# Design review of a nanobody against a PTS EIIA type-1 domain-containing protein

The target was a PTS EIIA type-1 domain-containing protein from Lactobacillaceae.

Target sequence: MTVIKKRVQIELPANSIYHVITNDRQMKIIIKCDDSSIYAPVAGRVIGYSKQNRTIDIITENSEVSLRMQLPAGVTEQITFYINLGERVTRGLKLADLKALSGDLSITTVNLDEHYHYEICKR

Starting nanobody, numbered sequentially along the chain: QLQLVESGGGLVQAGGSLRLSCTASGSIQFMGWFRQGPGKEREFVAVIFWRGGGTYYVDSVKGRFTISRDNAKNTLYLQMNSLKSEDTAVYYCAADSVRDPDPFYWGKGTRVTVSS

A model of the two together, with the target as the first chain:
């Protein structure tokens, strides 16, 4: 039986440095970037976000992949979200601003299976 | 226009079980459960993709909750076992319509109260 792989394009900032870690059914991307703004790495729908946990969760509609963005460490008051629960986002849409924070952003994909091909590109 | 009707909420003792249902009035791409506890933001609980059947759960419910579907009835289920007081919330069904995917559709909610 032939499996046709769906493509999930993940877009990172042009001036970022990243490393990919793959484990079982997850891919994790560790991203270093000086930008204080957070942009959507995928087109999809926002299914969650939390200042307390410093997370944004996006599900890709046609690819059926969930992504969790873990924002850099810091105090919760330094995060401003510009998104609503259930909102559709396009790649590159501004999701949040982080005051005076720098450091690693991570993206973890879940529901990984044999039907998906991931492509990472830079803006 | 996609309509979502939840049912199955109620009062249950800790350790007990409930089964929530949500019936959709149209074609859907995916369907899921969200909840809002007292004084908390609405949070994701579980989704199931209508095509492929993949599932995804928030960590706090893994192993206790099971999302499933009945395609003939166009109905989504959430089986909730080993309920804890922190599961007390209004549970909302949410879906993305094939014909009109924007906006994301929400049900009115069904209340689940877990007593200790």
């Amino acid at each position: 039986m032939t499996v046709i792989k769906k493509r999930v394009q993940i877009e990172l900032p042009a001036n970022s440095i990243y490393h990919v870690i793959t484990n079982d059914r997850q891919m994790k991307i560790i991203i270093k970037c000086d930008d204080s703004s957070i942009y959507a790495p995928v087109a999809g729908r926002v299914i969650g976000y939390s200042k307390q946990n410093r997370t944004i969760d996006i599900i890709t509609e046609n690819s059926e992949v969930s992504l969790r963005m873990q924002l850099p460490a810091g105090v919760t008051e330094q995060i401003t979200f510009y998104i609503n629960l259930g909102e559709r986002v396009t790649r590159g849409l501004k999701l949040a601003d982080l005051k005076a924070l720098s450091g690693d952003l991570s993206i973890t994909t879940v529901n990984l299976d044999e039907h998906y091909h991931y492509e990472i590109c830079k803006r | 226009q996609l309509q979502l009707v939840e049912s199955g909420g109620g009062l249950v003792q800790a350790g007990g079980s409930l089964r929530l249902s949500c019936t959709a009035s149209g074609s859907i791409q995916f369907m899921g459960w969200f909840r809002q506890g007292p004084g908390k933001e609405r949070e994701f609980v579980a989704v199931i993709f209508w095509r492929g059947g993949g599932t995804y759960y928030v960590d706090s419910v893994k192993g206790r909750f099971t999302i499933s579907r009945d395609n003939a009835k166009n109905t989504l289920y959430l089986q909730m076992n080993s309920l804890k007081s922190e599961d007390t919330a209004v549970y909302y069904c949410a879906a993305d319509s094939v014909r009109d995917p924007d906006p994301f559709y929400w049900g009115k909610g069904t209340r689940v109260t877990v007593s200790s």

All structures and outcomes were computed rather than measured, with each effect judged by comparing predicted interfaces.

## Phe104 to Tyr

The first mutant changed binder Phe104, which rested against target Arg45 and Gly86, to Tyr. Its predicted complex appeared less stable than that of the starting design, which remained the parent. The mutant could not be placed reliably, so its contacts were unknown. The added hydroxyl may have been costly to bury.

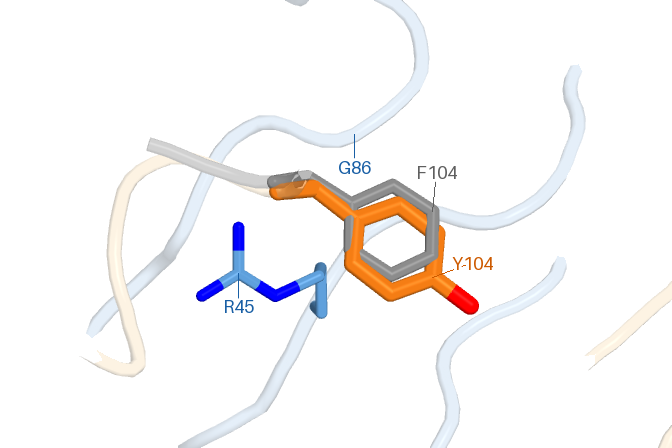
Phe104 to Tyr, with the old side chain gray, the new one orange, and target Arg45 and Gly86 blue. Dashes in these pictures mark polar contacts in a single prediction; the text counts only contacts that most of the models share.

## Phe104 to Leu

Changing Phe104 to Leu replaced the ring beside target Arg45 and Gly86 with a branched hydrocarbon. The mutation had little effect on predicted binding and was not kept. Leu104 touched both residues, although binder Asp96 lost its salt bridge to target Arg88. A nonpolar side chain seemed sufficient here, even without aromaticity.

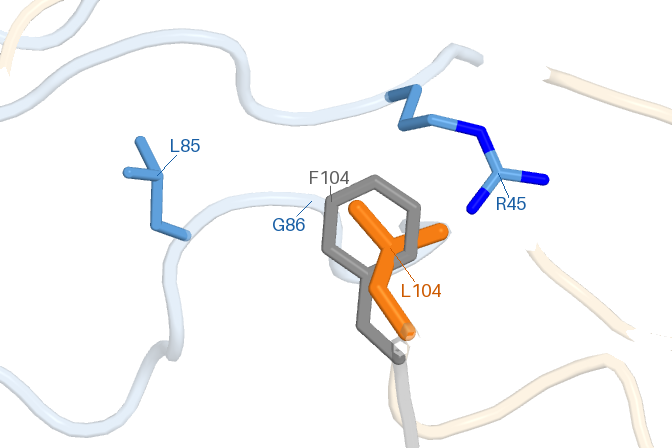
Phe104 to Leu beside target Arg45, Leu85 and Gly86.

## Asp96 to Glu

Binder Asp96 lay against target Arg45, formed salt bridges with Arg45 and Arg88, and sat near the like-charged Glu61. With Glu in its place, predicted binding rose, and this mutant became the parent.

Glu96 had the same partners, while binder Gly52 gained a backbone hydrogen bond to target Glu64. The extra methylene may have let the binder settle more comfortably while keeping its charge pairs, but the local contacts did not explain the gain.

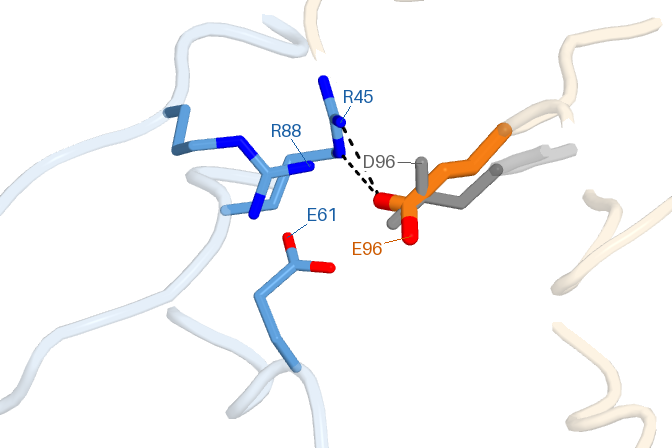
Asp96 to Glu among target Arg45, Glu61 and Arg88.

## Pro101 to Arg

Binder Pro101, which made a backbone hydrogen bond to target Arg45, was changed to Arg. Predicted recognition was poorer than in the parent, so Pro stayed. No dependable pose emerged. Removing the proline ring probably loosened the loop, and a positive charge may have been unwelcome near the target's arginines.

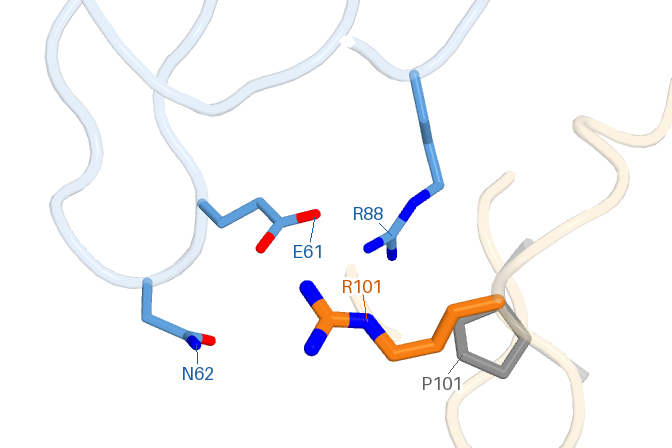
Pro101 to Arg with target Glu61, Asn62 and Arg88.

## Glu96 to His

Changing Glu96 to His removed the binder carboxylate that paired with target Arg45 and Arg88 near Glu61. Per the model, this probably impaired recognition, and Glu was retained. The mutant's placement was uncertain. A mostly neutral imidazole presumably could not replace the salt bridges that both Asp and Glu had supplied.

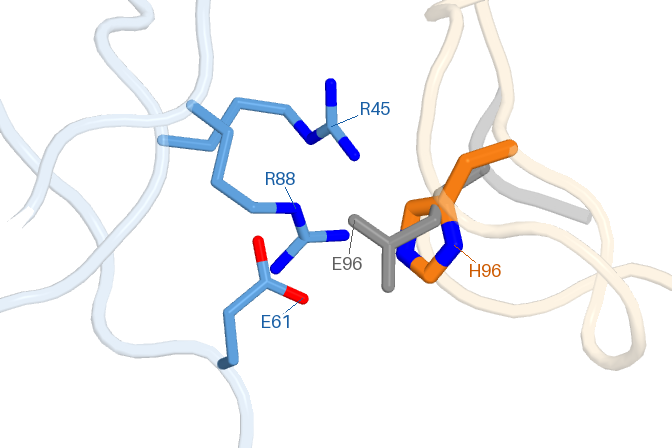
Glu96 to His among target Arg45, Glu61 and Arg88.

## Pro101 to Gln

Pro101 to Gln put a neutral amide at the binder position whose backbone bonded to target Arg45. This mutant was predicted to engage the target less tightly than the parent and was set aside. Its contacts could not be assigned. Since Gln added no charge, lost proline rigidity offered a simpler explanation than repulsion for both this result and the Arg one.

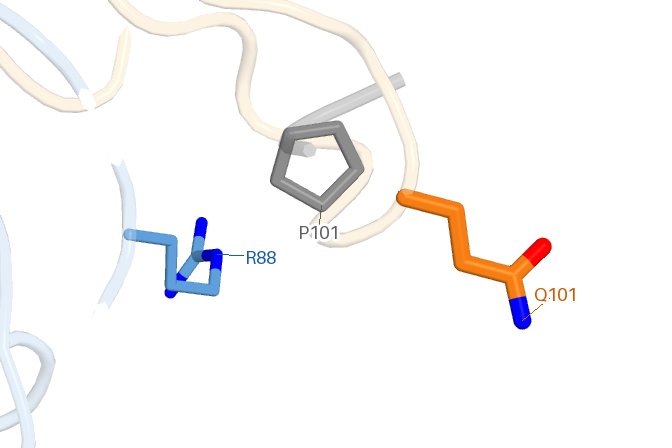
Pro101 to Gln near target Arg88.

## Pro101 to Gly

Pro101 to Gly removed the side chain from the same backbone partner of target Arg45. The modelled complex appeared far less stable than the parent's, and Pro again stayed. There was no trustworthy pose. Glycine allows the most backbone freedom, so the larger loss fitted the idea that this loop needed to be held in shape.

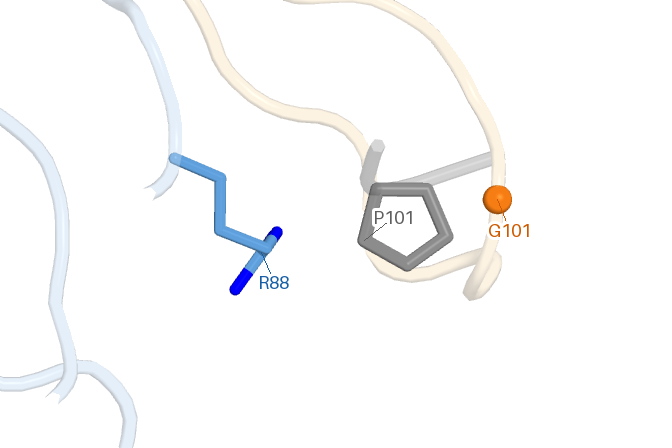
Pro101 to Gly near target Arg88.

## Gln29 to Arg

Binder Gln29, which only grazed target Glu61, was changed to Arg. The mutation greatly improved predicted binding and joined Glu96 in the parent.

Arg29 donated hydrogen bonds to the backbone of target Thr60 and Ser63, and neighbouring binder Phe30 gained contact with target Ile47. Arginine's reach and multiple donors probably let it grip carbonyls that Gln had left unused. The acidic character of this target loop may also have helped, although no salt bridge appeared.

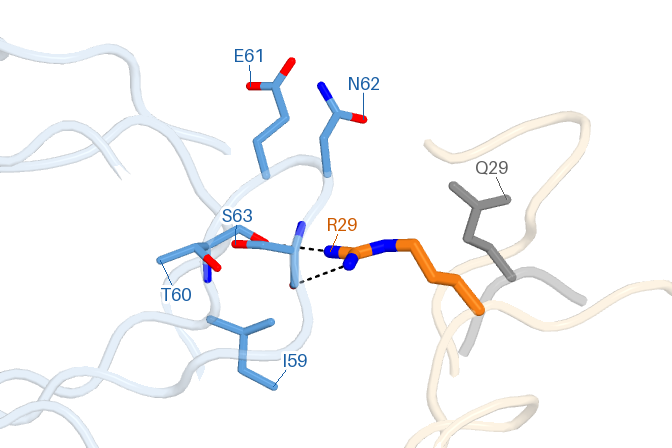
Gln29 to Arg alongside target Thr60, Glu61, Asn62 and Ser63.

## Tyr56 to Val

Binder Tyr56 leaned on target Ser66 and Val110. With Val in its place, computed binding stayed about level, and the parent was unchanged. Val56 still touched Ser66 but no longer reached Val110, suggesting that the large ring contributed little in this background.

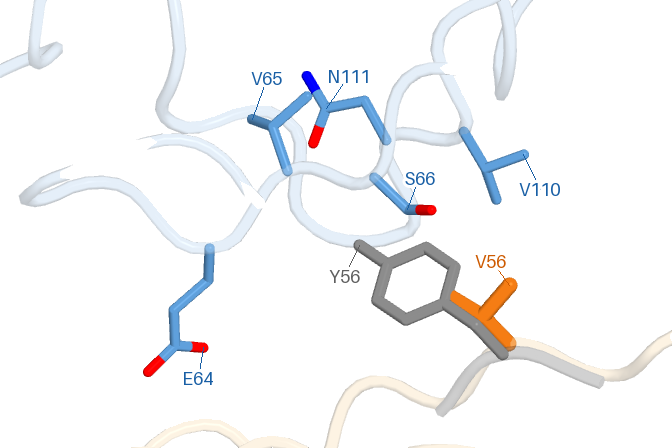
Tyr56 to Val with target Ser66, Val110 and Asn111.

## Arg29 to Ile

Binder Arg29, hydrogen-bonded to the backbone of target Thr60 and Ser63, was changed to Ile. Predicted recognition was far poorer than in the parent, so Arg stayed. The model found no convincing arrangement for the complex. Ile has no side-chain donors, which supported the inference that this position depended on polar bonds to the target's main chain.

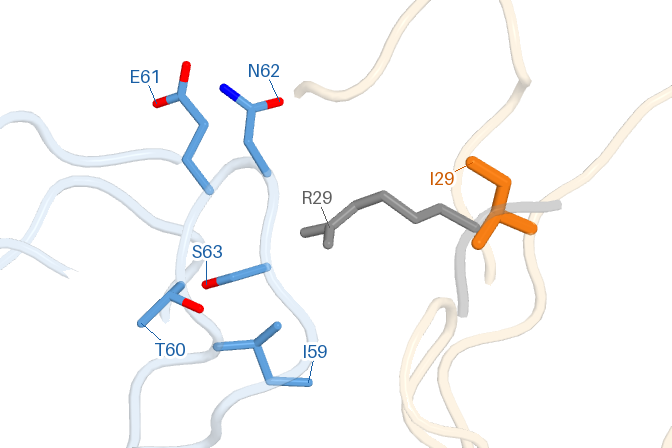
Arg29 to Ile alongside target Thr60, Glu61, Asn62 and Ser63.

## Phe104 to Arg

Phe104 to Arg put a positive charge where the binder's ring met target Arg45 and Gly86. According to the model, this probably impaired recognition severely, and it was not carried forward. No reliable contacts could be read. The mutation likely sacrificed nonpolar packing while adding repulsion from Arg45.

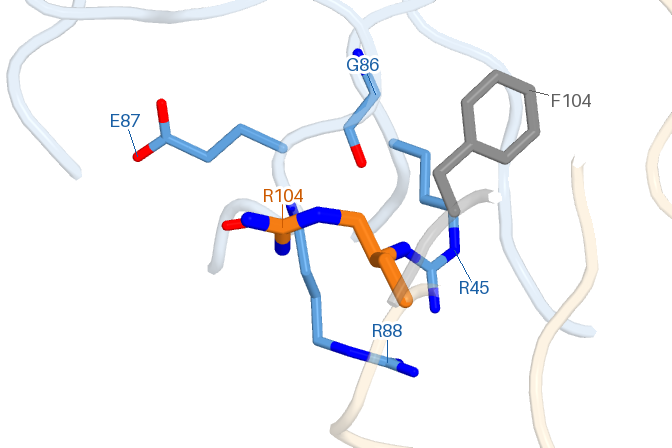
Phe104 to Arg beside target Arg45, Gly86, Glu87 and Arg88.

## Phe30 to Met

Binder Phe30, which covered target Ile47 and Ile59, was changed to Met. The mutant was predicted to engage the target less tightly than the parent and was dropped. Met30 kept Ile59 but lost Ile47, while binder Asp102 came against target Arg88. Methionine's flexibility may have carried a cost, though the contacts alone did not settle the cause.

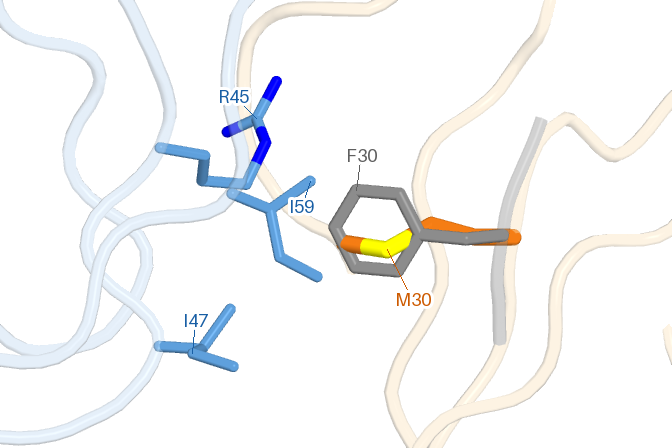
Phe30 to Met with target Arg45, Ile47 and Ile59.

## Phe104 to Gln

Phe104 to Gln exchanged the binder ring on target Arg45 and Gly86 for an uncharged polar group. The computed complex appeared much less stable than the parent's, and Phe was retained.

The binder adopted a different pose, in which Gln104 touched target Tyr18 and hydrogen-bonded to its backbone. With Leu tolerated and Tyr, Arg and Gln all disfavoured, the original site seemed to need a fully nonpolar side chain.

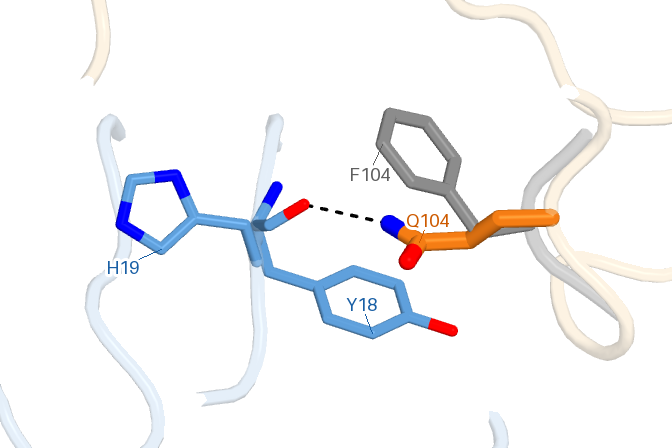
Phe104 to Gln with target Tyr18 and His19.

## Tyr56 to Phe

Tyr56 to Phe removed the hydroxyl from the binder ring touching target Ser66 and Val110. This had no appreciable effect on predicted binding, and Tyr stayed. Phe56 kept both contacts and also reached target Ile47 and Asp57. As with Val, altering the contact area here seemed to matter little.

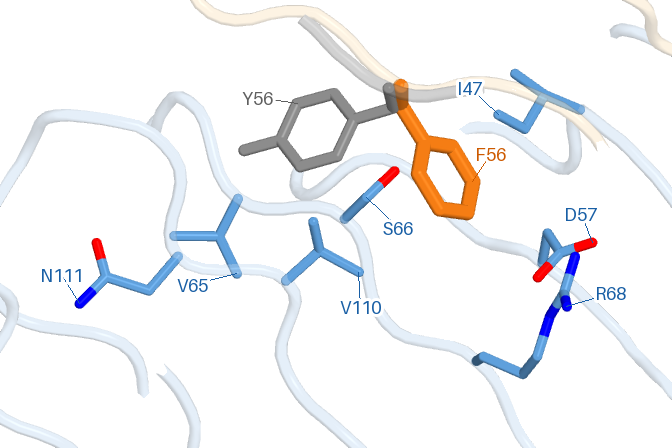
Tyr56 to Phe among target Ile47, Asp57, Ser66 and Val110.

## Phe30 to Val

Phe30 to Val shortened the binder side chain lying over target Ile47 and Ile59. With Val in place, modelled binding stayed roughly level, and the parent kept Phe.

Val30 touched only Ile59, and binder Asp102 gained contact with target Arg88, just as in the Met mutant. The contacts therefore did not explain the different outcomes. A compact, less flexible side chain may have suited the site better than Met.

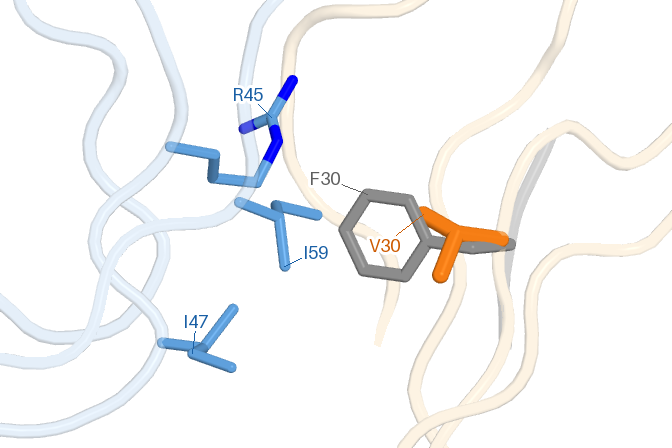
Phe30 to Val with target Arg45, Ile47 and Ile59.

## Gly52 to Tyr

Binder Gly52, whose only contact was a backbone hydrogen bond to target Glu64, was changed to Tyr. Predicted recognition improved over the parent, and the mutation was carried forward.

Tyr52 preserved that bond and laid its ring against target Glu64, His115 and Tyr116. Binder Arg51 gained a backbone hydrogen bond to Glu64, binder Asp102 closed against target Arg88, and binder Tyr56 lost touch with target Val110. The ring probably covered unused surface and may have steadied its own loop.

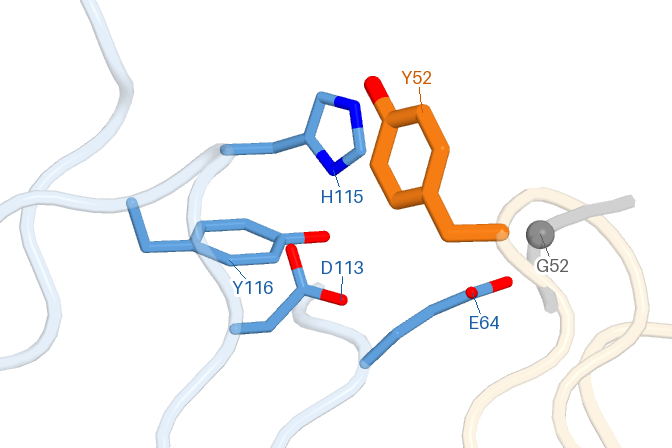
Gly52 to Tyr beside target Glu64, Asp113, His115 and Tyr116.

## Phe49 to Leu

Binder Phe49, seated against target Ile59, Glu64 and Val65, was changed to Leu. The model indicated that this probably caused a large loss of recognition, so Phe stayed.

Leu49 kept Ile59 and Glu64 but traded Val65 for Ser63. Binder Arg51 and Tyr52 lost their backbone bonds to Glu64, and Tyr52 left target Tyr116, although binder Tyr56 regained target Val110. The Phe49 ring appeared to position the adjoining loop as well as make contacts of its own.

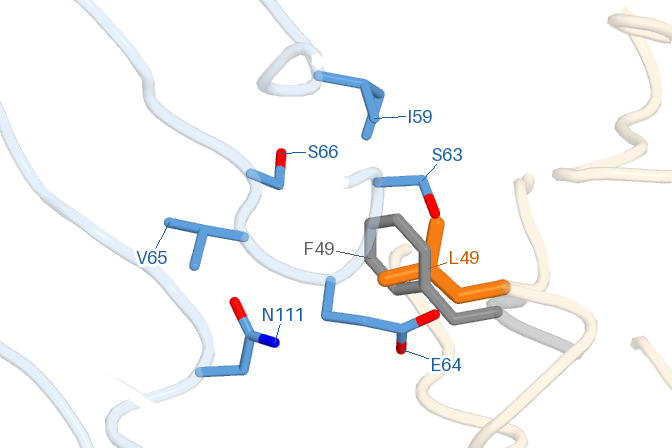
Phe49 to Leu among target Ile59, Ser63, Glu64 and Val65.

## Asp102 to Asn

Binder Asp102, which formed salt bridges with target Arg45 and Arg88 and lay against the latter, was changed to Asn. The mutant was predicted to hold the target less tightly than the parent and was not kept.

Asn102 made only a backbone hydrogen bond to Arg45. Binder Pro101 gained a backbone bond to Arg88, and binder Tyr56 touched target Val110. Because Asn and Asp are similar in size, the missing charge was the likely cause.

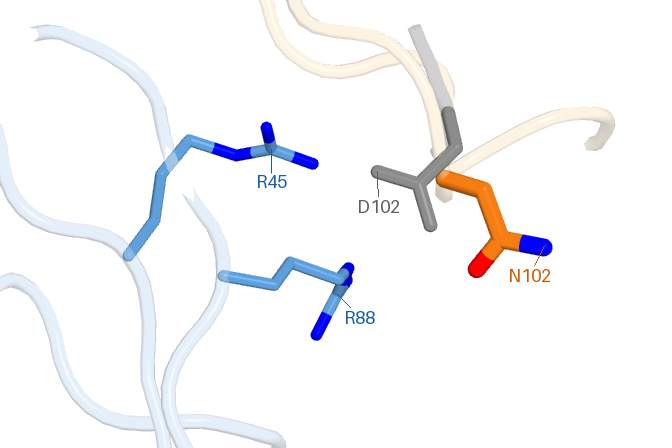
Asp102 to Asn beside target Arg45 and Arg88.

## Asp96 to Glu, Gln29 to Arg and Gly52 to Tyr together

The best design carried these three mutations. It was predicted to bind far better than the start, with a confidently modelled interface.

Final sequence: QLQLVESGGGLVQAGGSLRLSCTASGSIRFMGWFRQGPGKEREFVAVIFWRYGGTYYVDSVKGRFTISRDNAKNTLYLQMNSLKSEDTAVYYCAAESVRDPDPFYWGKGTRVTVSS

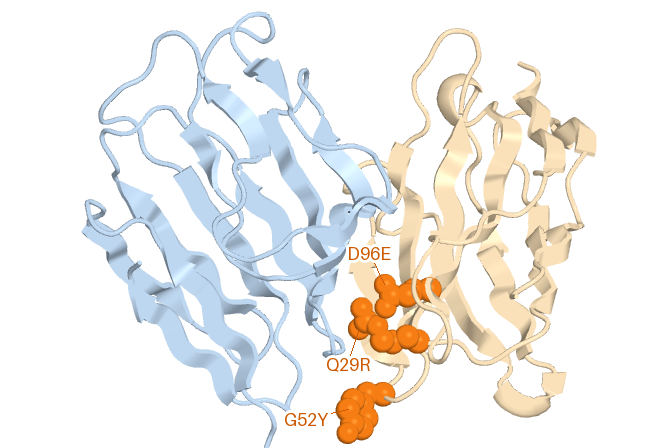
The final complex, with the target pale blue, the binder pale orange and the side chains that differ from the start as orange spheres.

Facing target Arg45 and Arg88, the predictions favoured acidic binder residues, Glu96 and Asp102, supported by a rigid Pro101 and a nonpolar Phe or Leu at 104. Along target Ile59 through Val65, they favoured a long hydrogen-bond donor in binder Arg29, an aromatic anchor in Phe49, and a Tyr52 ring extending to target His115 and Tyr116.

Binder position 56 accepted Tyr, Phe or Val, and position 30 accepted Phe or Val, although both were varied before Tyr52 was added. Binder Phe34, Arg42, Phe44 and Trp106 together covered target Ile47 and Leu85, and binder Asp59 paired with target Arg68, but their importance went untested.

The predictions argued against neutralising binder positions 96 or 102, replacing Pro101, adding polarity at 104, or using Ile at 29, Met at 30 or Leu at 49.